User: Which surface of the chaperone fimC from Chromobacteriaceae does this nanobody cover?

Target: MKQAVWRGALALAIAGSAWTGAASAGVVVSGTRVVYKAEDREVTVKVNNPGKEPSLVQVWADKGNEKSVPDTADAPFLIMPPIFRVDPAKGQTLRLTFTGADLPKERESVFWLNVLDVPPLPKAASEQRNFMQVAFRSRIKLFYRPVGLPGTPDEAADKLSWSLLPQAGGKGYMLRASNQAAYHVSLNRAVLLVGKHEYETDGGMVPPGGSHDFALKDLKLKPEGALKLNYESINDYGAPVAHSISLAH

Starting nanobody: QVQLVESGGGSVQAGGSLRLSCAASGSISSILAMAWFRQAPGKGREGVAVIAFLATYADAVKGRFTISQDNAKNTLYLQMNSLKPEDTAMYYCAALTSDSYSGDLFTPKAYDYWGQGTQVTVSS

Backbone model:
Amino acid sequence: MKQAVWRGALALAIAGSAWTGAASAGVVVSGTRVVYKAEDREVTVKVNNPGKEPSLVQVWADKGNEKSVPDTADAPFLIMPPIFRVDPAKGQTLRLTFTGADLPKERESVFWLNVLDVPPLPKAASEQRNFMQVAFRSRIKLFYRPVGLPGTPDEAADKLSWSLLPQAGGKGYMLRASNQAAYHVSLNRAVLLVGKHEYETDGGMVPPGGSHDFALKDLKLKPEGALKLNYESINDYGAPVAHSISLAH
Amino acid sequence: QVQLVESGGGSVQAGGSLRLSCAASGSISSILAMAWFRQAPGKGREGVAVIAFLATYADAVKGRFTISQDNAKNTLYLQMNSLKPEDTAMYYCAALTSDSYSGDLFTPKAYDYWGQGTQVTVSS
Repeated sequence: MKQAVWRGALALAIAGSAWTGAASAGVVVSGTRVVYKAEDREVTVKVNNPGKEPSLVQVWADKGNEKSVPDTADAPFLIMPPIFRVDPAKGQTLRLTFTGADLPKERESVFWLNVLDVPPLPKAASEQRNFMQVAFRSRIKLFYRPVGLPGTPDEAADKLSWSLLPQAGGKGYMLRASNQAAYHVSLNRAVLLVGKHEYETDGGMVPPGGSHDFALKDLKLKPEGALKLNYESINDYGAPVAHSISLAH
Repeated sequence: QVQLVESGGGSVQAGGSLRLSCAASGSISSILAMAWFRQAPGKGREGVAVIAFLATYADAVKGRFTISQDNAKNTLYLQMNSLKPEDTAMYYCAALTSDSYSGDLFTPKAYDYWGQGTQVTVSS
């Protein structure tokens, strides 16, 4: 588990090292998610430019359409400013205001904040040797959290219900996580331990009152014996939280 | 050294359409963003639409106006549909070329080159 996380991070770092060698880092958003509590009049998000070049930044929010653009933004938030330039070592504070849409009062809703970073073209690219308009788009979860929801987000992560199921077409097995809480539960990964062997999933999110299926890589045969599941959730602050349970067979 | 010349203004009845053009010339490769602003009598200049990598609009015109550009002709456009009397204003094309500006691009001070303006009048 720790080595798999390290290898995953190292693989991203190797890919990042390749593009880091080609370009300076773009803008950085403070935090990996935004929680908008219904009692707040606004929420702020800080965008910083730790790089050496100025960046042009465009921001908008959507309901889940990954192909959204500012003109097709459909989340019920006003974001100010929607387009700005930020110089090196400077930052811009975004102000998010809920526009009063009729959302469920008994469970959290999810939206996505898009931050599009357009750094200036390198001189070589402007001479058409390496021309490519490169824009870096971050999609950050934006949770709308009504007043007075039962329990806590951390309890929701602890209380997930898990089932081991066969995949259709003989493609092996999957884990189903069911979430009876009022909060979304984001997972980095889950690892099923079958004797001496480990089988892991990709990440995902389990909506309140719903479920999510996680395919198990490389598990083809029905497991026998005691099963243990380790999974890693992500809390409101973006920190990983480990969980360990025994899985009924 | 950028010159901007607007055209396409005029009078139209409410519900009508107009298309504004802004021809850019000079050192146009230095342009980082372009925008349309408008000024109604007795008011300051307000941003209407900004285009850089993607287009962004003021709330009052979203869904009715479309900003676009034709790089082959070095021309910025504003297609204005479903016009209302409150759209009556002098419309200005603006270009940002300065490397030193930092902040909101819906602000007139972000732009260092301006056209002379073209009048749009929408009657009831």

Reply: It covers several strands and their neighbouring loops. The binder's CDR2 lies against the target's Gln58, Trp60 and Leu116, while CDR3 runs along the target's Pro81 to Arg85, hydrogen-bonding largely through its backbone. Numbering is sequential along each chain, without an antibody scheme. All structures and binding outcomes here are computed rather than measured.

User: Tell me if editing the binder's Leu54 to Phe compromises binding.

Reply: It doesn't; predicted binding strengthens. This CDR2 residue keeps its backbone hydrogen bond to the target's Gln58 and its packing against Trp60, Pro70 and Leu116, and now also reaches Val69. The larger ring probably fills this hydrophobic patch better. This candidate becomes the reference, the best design so far, on which further edits build.

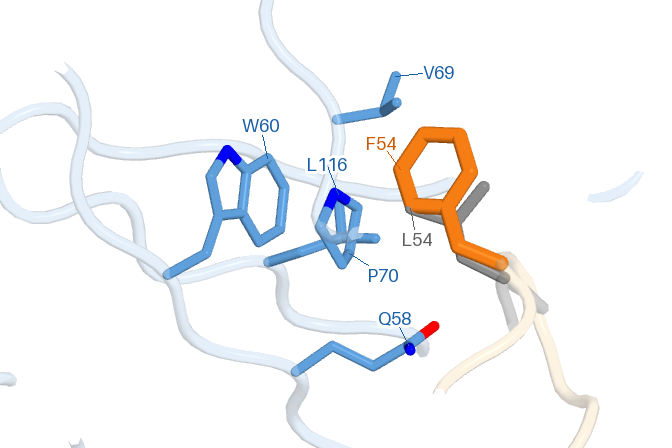
Leu54 to Phe, with the old side chain gray, the new one orange, and the target's Gln58, Trp60, Val69, Pro70 and Leu116 blue. These views use one predicted model apiece and draw its polar contacts as dashes; only those that persist from model to model count as bonds in the text.

User: How does a candidate with Leu32 to Glu and Leu105 to Thr fare against the reference?

Reply: It is predicted to fare worse. In CDR3, Thr105 adds a hydrogen bond to the backbone of the target's Ile83 but loses leucine's packing against Leu56 and Arg85. Position 32 in CDR1 only grazes the target either way. Lost hydrophobic contact is a plausible cause, though the edits aren't separated.

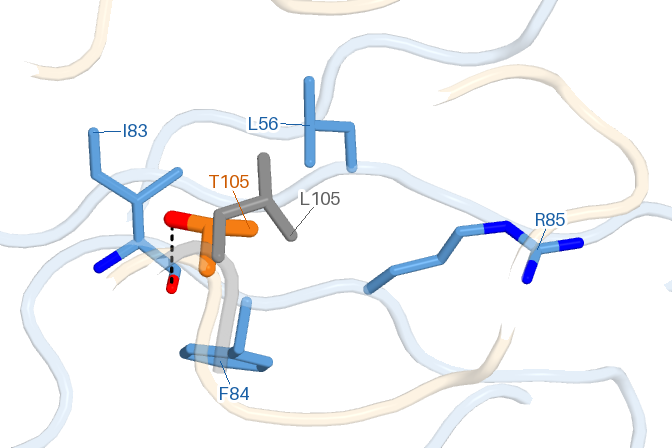
Leu105 to Thr beside the target's Leu56, Ile83, Phe84 and Arg85.

User: How do Ala55 to Gly and Gly103 to Lys change affinity?

Reply: They lower predicted affinity sharply. Position 55 in CDR2 still just brushes the target's Pro70. In CDR3, Lys103 keeps the backbone bond to the target's Arg85 and adds one to Gly91, but the binder's Leu105 loses the target's Leu56. Moving a glycine from one loop to another may disturb both shapes.

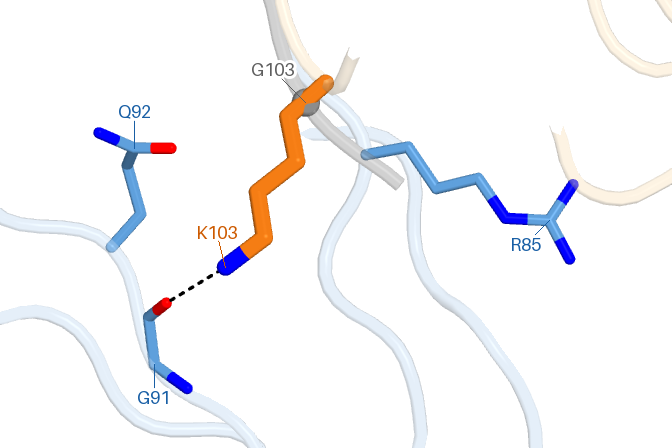
Gly103 to Lys beside the target's Arg85, Gly91 and Gln92.

User: Evaluate Tyr101 to Trp against the reference.

Reply: It is expected to underperform. Either ring at this CDR3 position makes only glancing contact with the target's Arg85, so the contacts don't explain the decline.

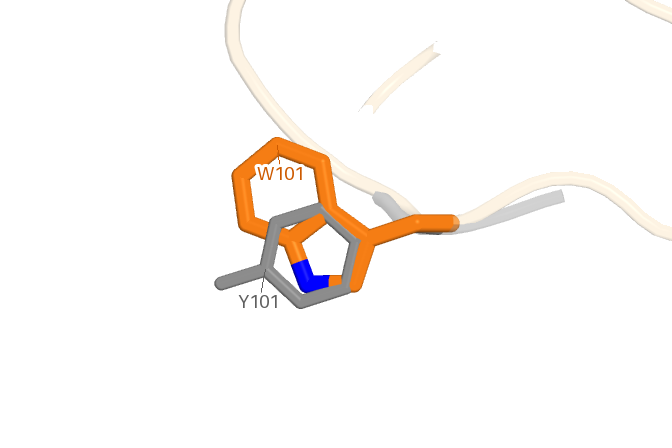
Tyr101 to Trp, with no target residue close enough to be drawn.

User: Is a candidate with Ile28 to Thr and Gly103 to Ser stronger or weaker?

Reply: Weaker, by prediction. Position 28 in CDR1 has no lasting target contact either way, and Ser103 retains the backbone bond to the target's Arg85. Glycine may allow a backbone shape that serine and lysine resist, but each replacement comes with another edit.

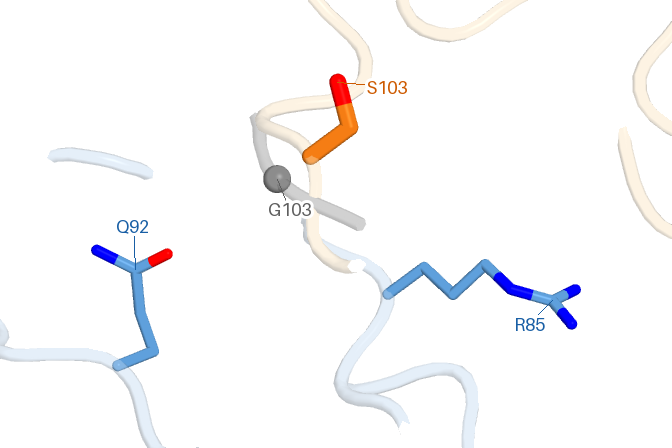
Gly103 to Ser beside the target's Arg85 and Gln92.

User: Tell me if Thr56 to Asn compromises binding.

Reply: No, predicted binding is about the same. Both small polar side chains hydrogen-bond from CDR2 to the target's Gln58, while packing moves from Pro82 to Ile83. It looks like an even trade, and the reference keeps threonine.

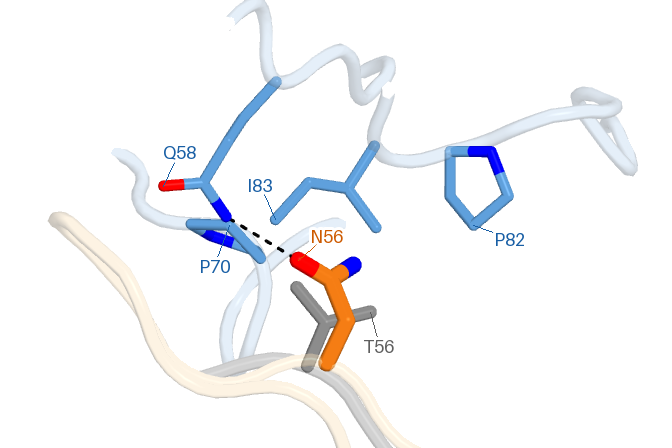
Thr56 to Asn beside the target's Gln58, Pro70, Pro82 and Ile83.

User: Briefly, how does a candidate with Ala52 to Gly and Ser98 to Leu fare?

Reply: Better, in the model. In CDR2, Gly52 gives up alanine's packing on the target's Leu56 for light contacts. In CDR3, Leu98 keeps the backbone bond to the target's Arg85 and adds nonpolar packing on Pro120. Added flexibility or added packing could be responsible, and both edits enter the reference.

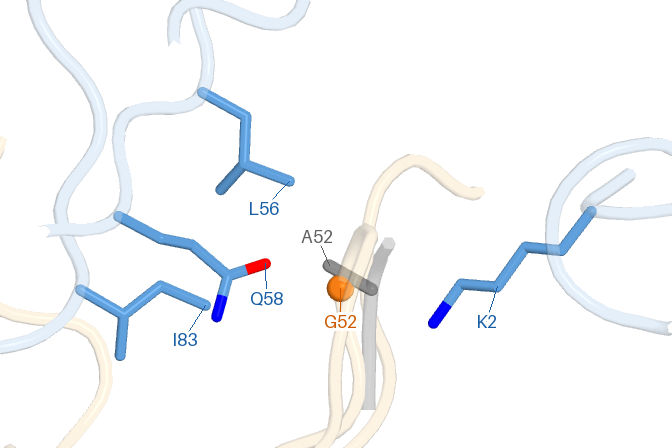
Ala52 to Gly beside the target's Lys2, Leu56, Gln58 and Ile83.

User: What does Val50 to Phe do to affinity?

Reply: Predicted affinity falls steeply. Both residues pack from CDR2 against the target's Ile83, but with phenylalanine the binder's Leu105 loses the target's Arg85, and the binder's Phe106 loses Pro82. The ring probably crowds the adjoining CDR3.

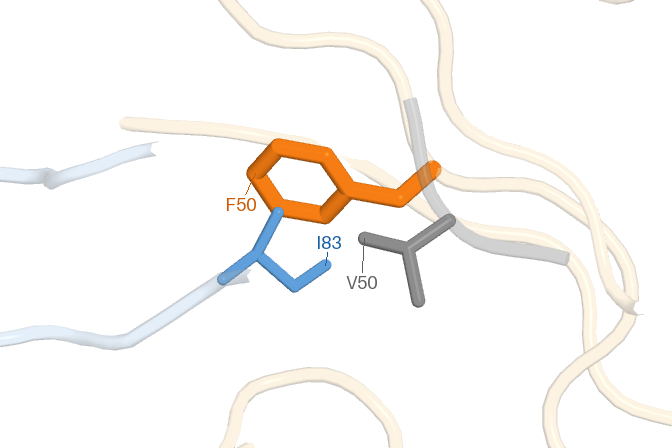
Val50 to Phe beside the target's Ile83.

User: Evaluate Asp59 to Glu together with Phe106 to Ile.

Reply: The pair is predicted to fall far short of the reference. Position 59 in CDR2 has no stable target contact either way. In CDR3, Phe106 packs on the target's Pro82 and Ile83, whereas isoleucine reaches only Pro82, and the binder shifts position. The broad ring may help seat it, though that edit isn't tested alone.

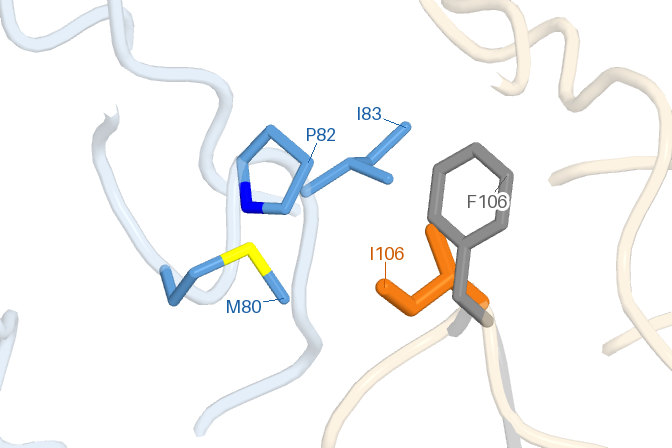
Phe106 to Ile beside the target's Met80, Pro82 and Ile83.

User: Do Phe54 to Leu and Leu98 to Gly make a stronger or weaker binder?

Reply: A much weaker one, as modelled. Leu54 touches the same target residues as phenylalanine, though perhaps less fully, consistent with the earlier comparison. Gly98 keeps its backbone bond to the target's Arg85 but loses Pro120, and may loosen CDR3. Both could contribute.

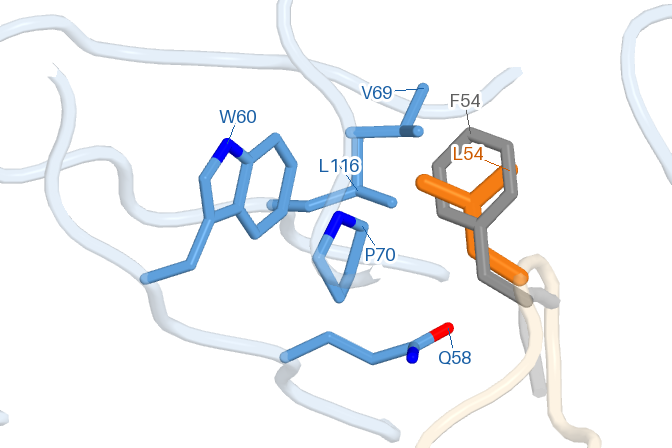
Phe54 to Leu beside the target's Gln58, Trp60, Val69, Pro70 and Leu116.

User: Tell me if Phe53 to Gly with Phe54 to Leu compromises binding.

Reply: Yes, predicted binding suffers severely. The binder's Phe53 packs against target residues including Leu116, Val118 and Ala135, and its backbone bonds to Gln58; glycine leaves only faint contacts. Leu54 loses the target's Trp60, and the binder shifts. Removing both rings probably strips CDR2 of its hydrophobic anchor.

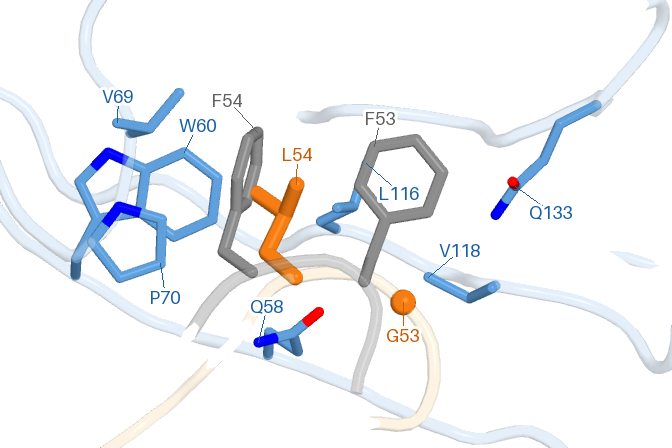
Phe53 to Gly and Phe54 to Leu beside the target's Gln58, Trp60, Val69, Pro70, Leu116, Val118 and Gln133.

User: How does the Met34 to Ile candidate fare?

Reply: Worse, according to the prediction. This CDR1 methionine only skims the target's Lys2, and isoleucine makes no consistent contact. That explains little; the branched side chain may fit less well within the nanobody itself.

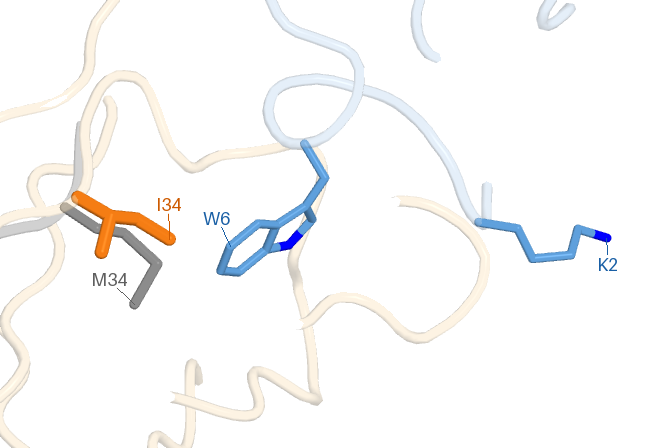
Met34 to Ile with the target's Lys2 and Trp6.

User: How do Tyr57 to His and Leu96 to His change affinity?

Reply: They raise predicted affinity. In CDR2, His57 turns a marginal contact with the target's Asp71 into a hydrogen bond. In CDR3, His96 keeps leucine's packing on the target's Arg85 and adds a hydrogen bond to it. Histidine can donate or accept such bonds, which plausibly suits both charged partners. Meanwhile the binder's Leu98 trades the target's Pro120 for Pro54, and the binder's Ser102 loses its bonds to Asp87. Credit can't be divided, and both edits join the reference.

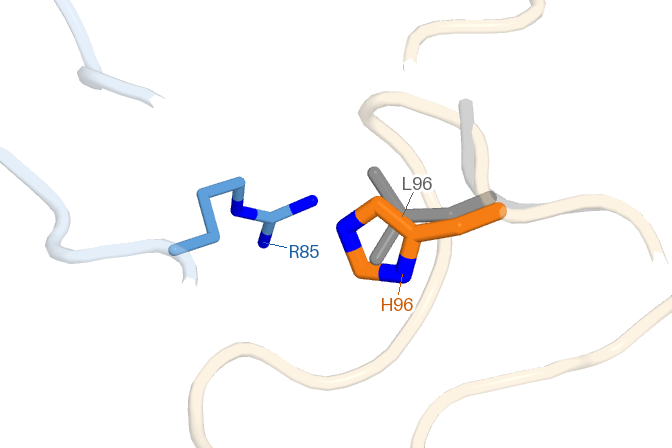
Leu96 to His beside the target's Arg85.

User: Evaluate Ser102 to Tyr combined with Asp104 to Arg.

Reply: This CDR3 pair is expected to underperform. Tyr102 loses serine's contact with the target's Arg85, Arg104 packs on the target's Pro81 as aspartate does, and the binder shifts. Either the added bulk or the reversed charge could unsettle the loop.

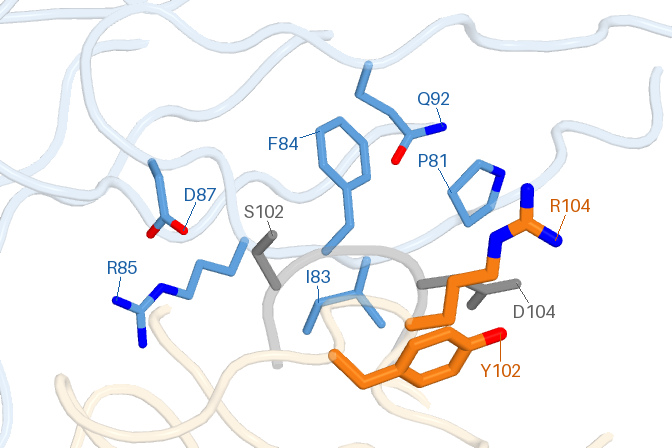
Ser102 to Tyr and Asp104 to Arg beside the target's Pro81, Ile83, Phe84, Arg85, Asp87 and Gln92.

User: Which design is best overall?

Reply: The one carrying Ala52 to Gly, Leu54 to Phe, Tyr57 to His, Leu96 to His and Ser98 to Leu. It is predicted to bind far better than the start, with a confidently modelled interface.

Final nanobody: QVQLVESGGGSVQAGGSLRLSCAASGSISSILAMAWFRQAPGKGREGVAVIGFFATHADAVKGRFTISQDNAKNTLYLQMNSLKPEDTAMYYCAAHTLDSYSGDLFTPKAYDYWGQGTQVTVSS

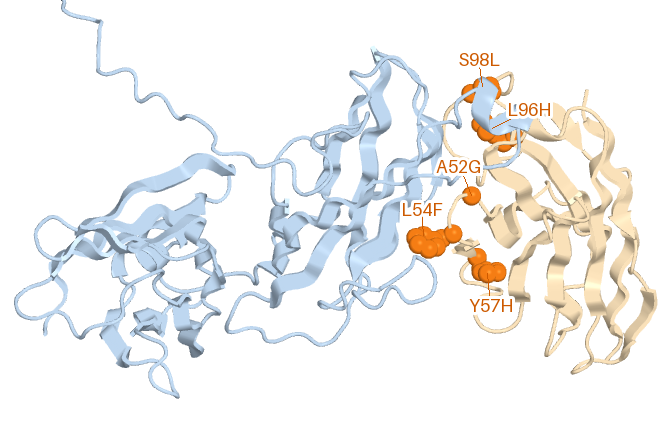
The final complex, with the target pale blue, the binder pale orange and side chains that differ from the start as orange spheres.

User: What does this target want from a binder?

Reply: The predictions favor aromatic rings at binder positions 53 and 54, covering the target's Trp60, Val69, Pro70, Leu116 and Val118, with backbone bonds to Gln58. They favor a compact Val50 against the target's Ile83, and the binder's Leu105 and Phe106 along the target's Pro82 to Phe84, with CDR3's backbone bonding to Ile83 and Arg85.

In the binder, Gly52 with Leu98 is favored as a pair, as are His57 and His96, which bond to the target's Asp71 and Arg85. Position 56 accepts threonine or asparagine.

The predictions argue against phenylalanine at 50, tryptophan at 101 and isoleucine at 34. Less certainly, because those edits come in pairs, they argue against shrinking the hydrophobic anchors, replacing Gly103, or enlarging positions 102 and 104.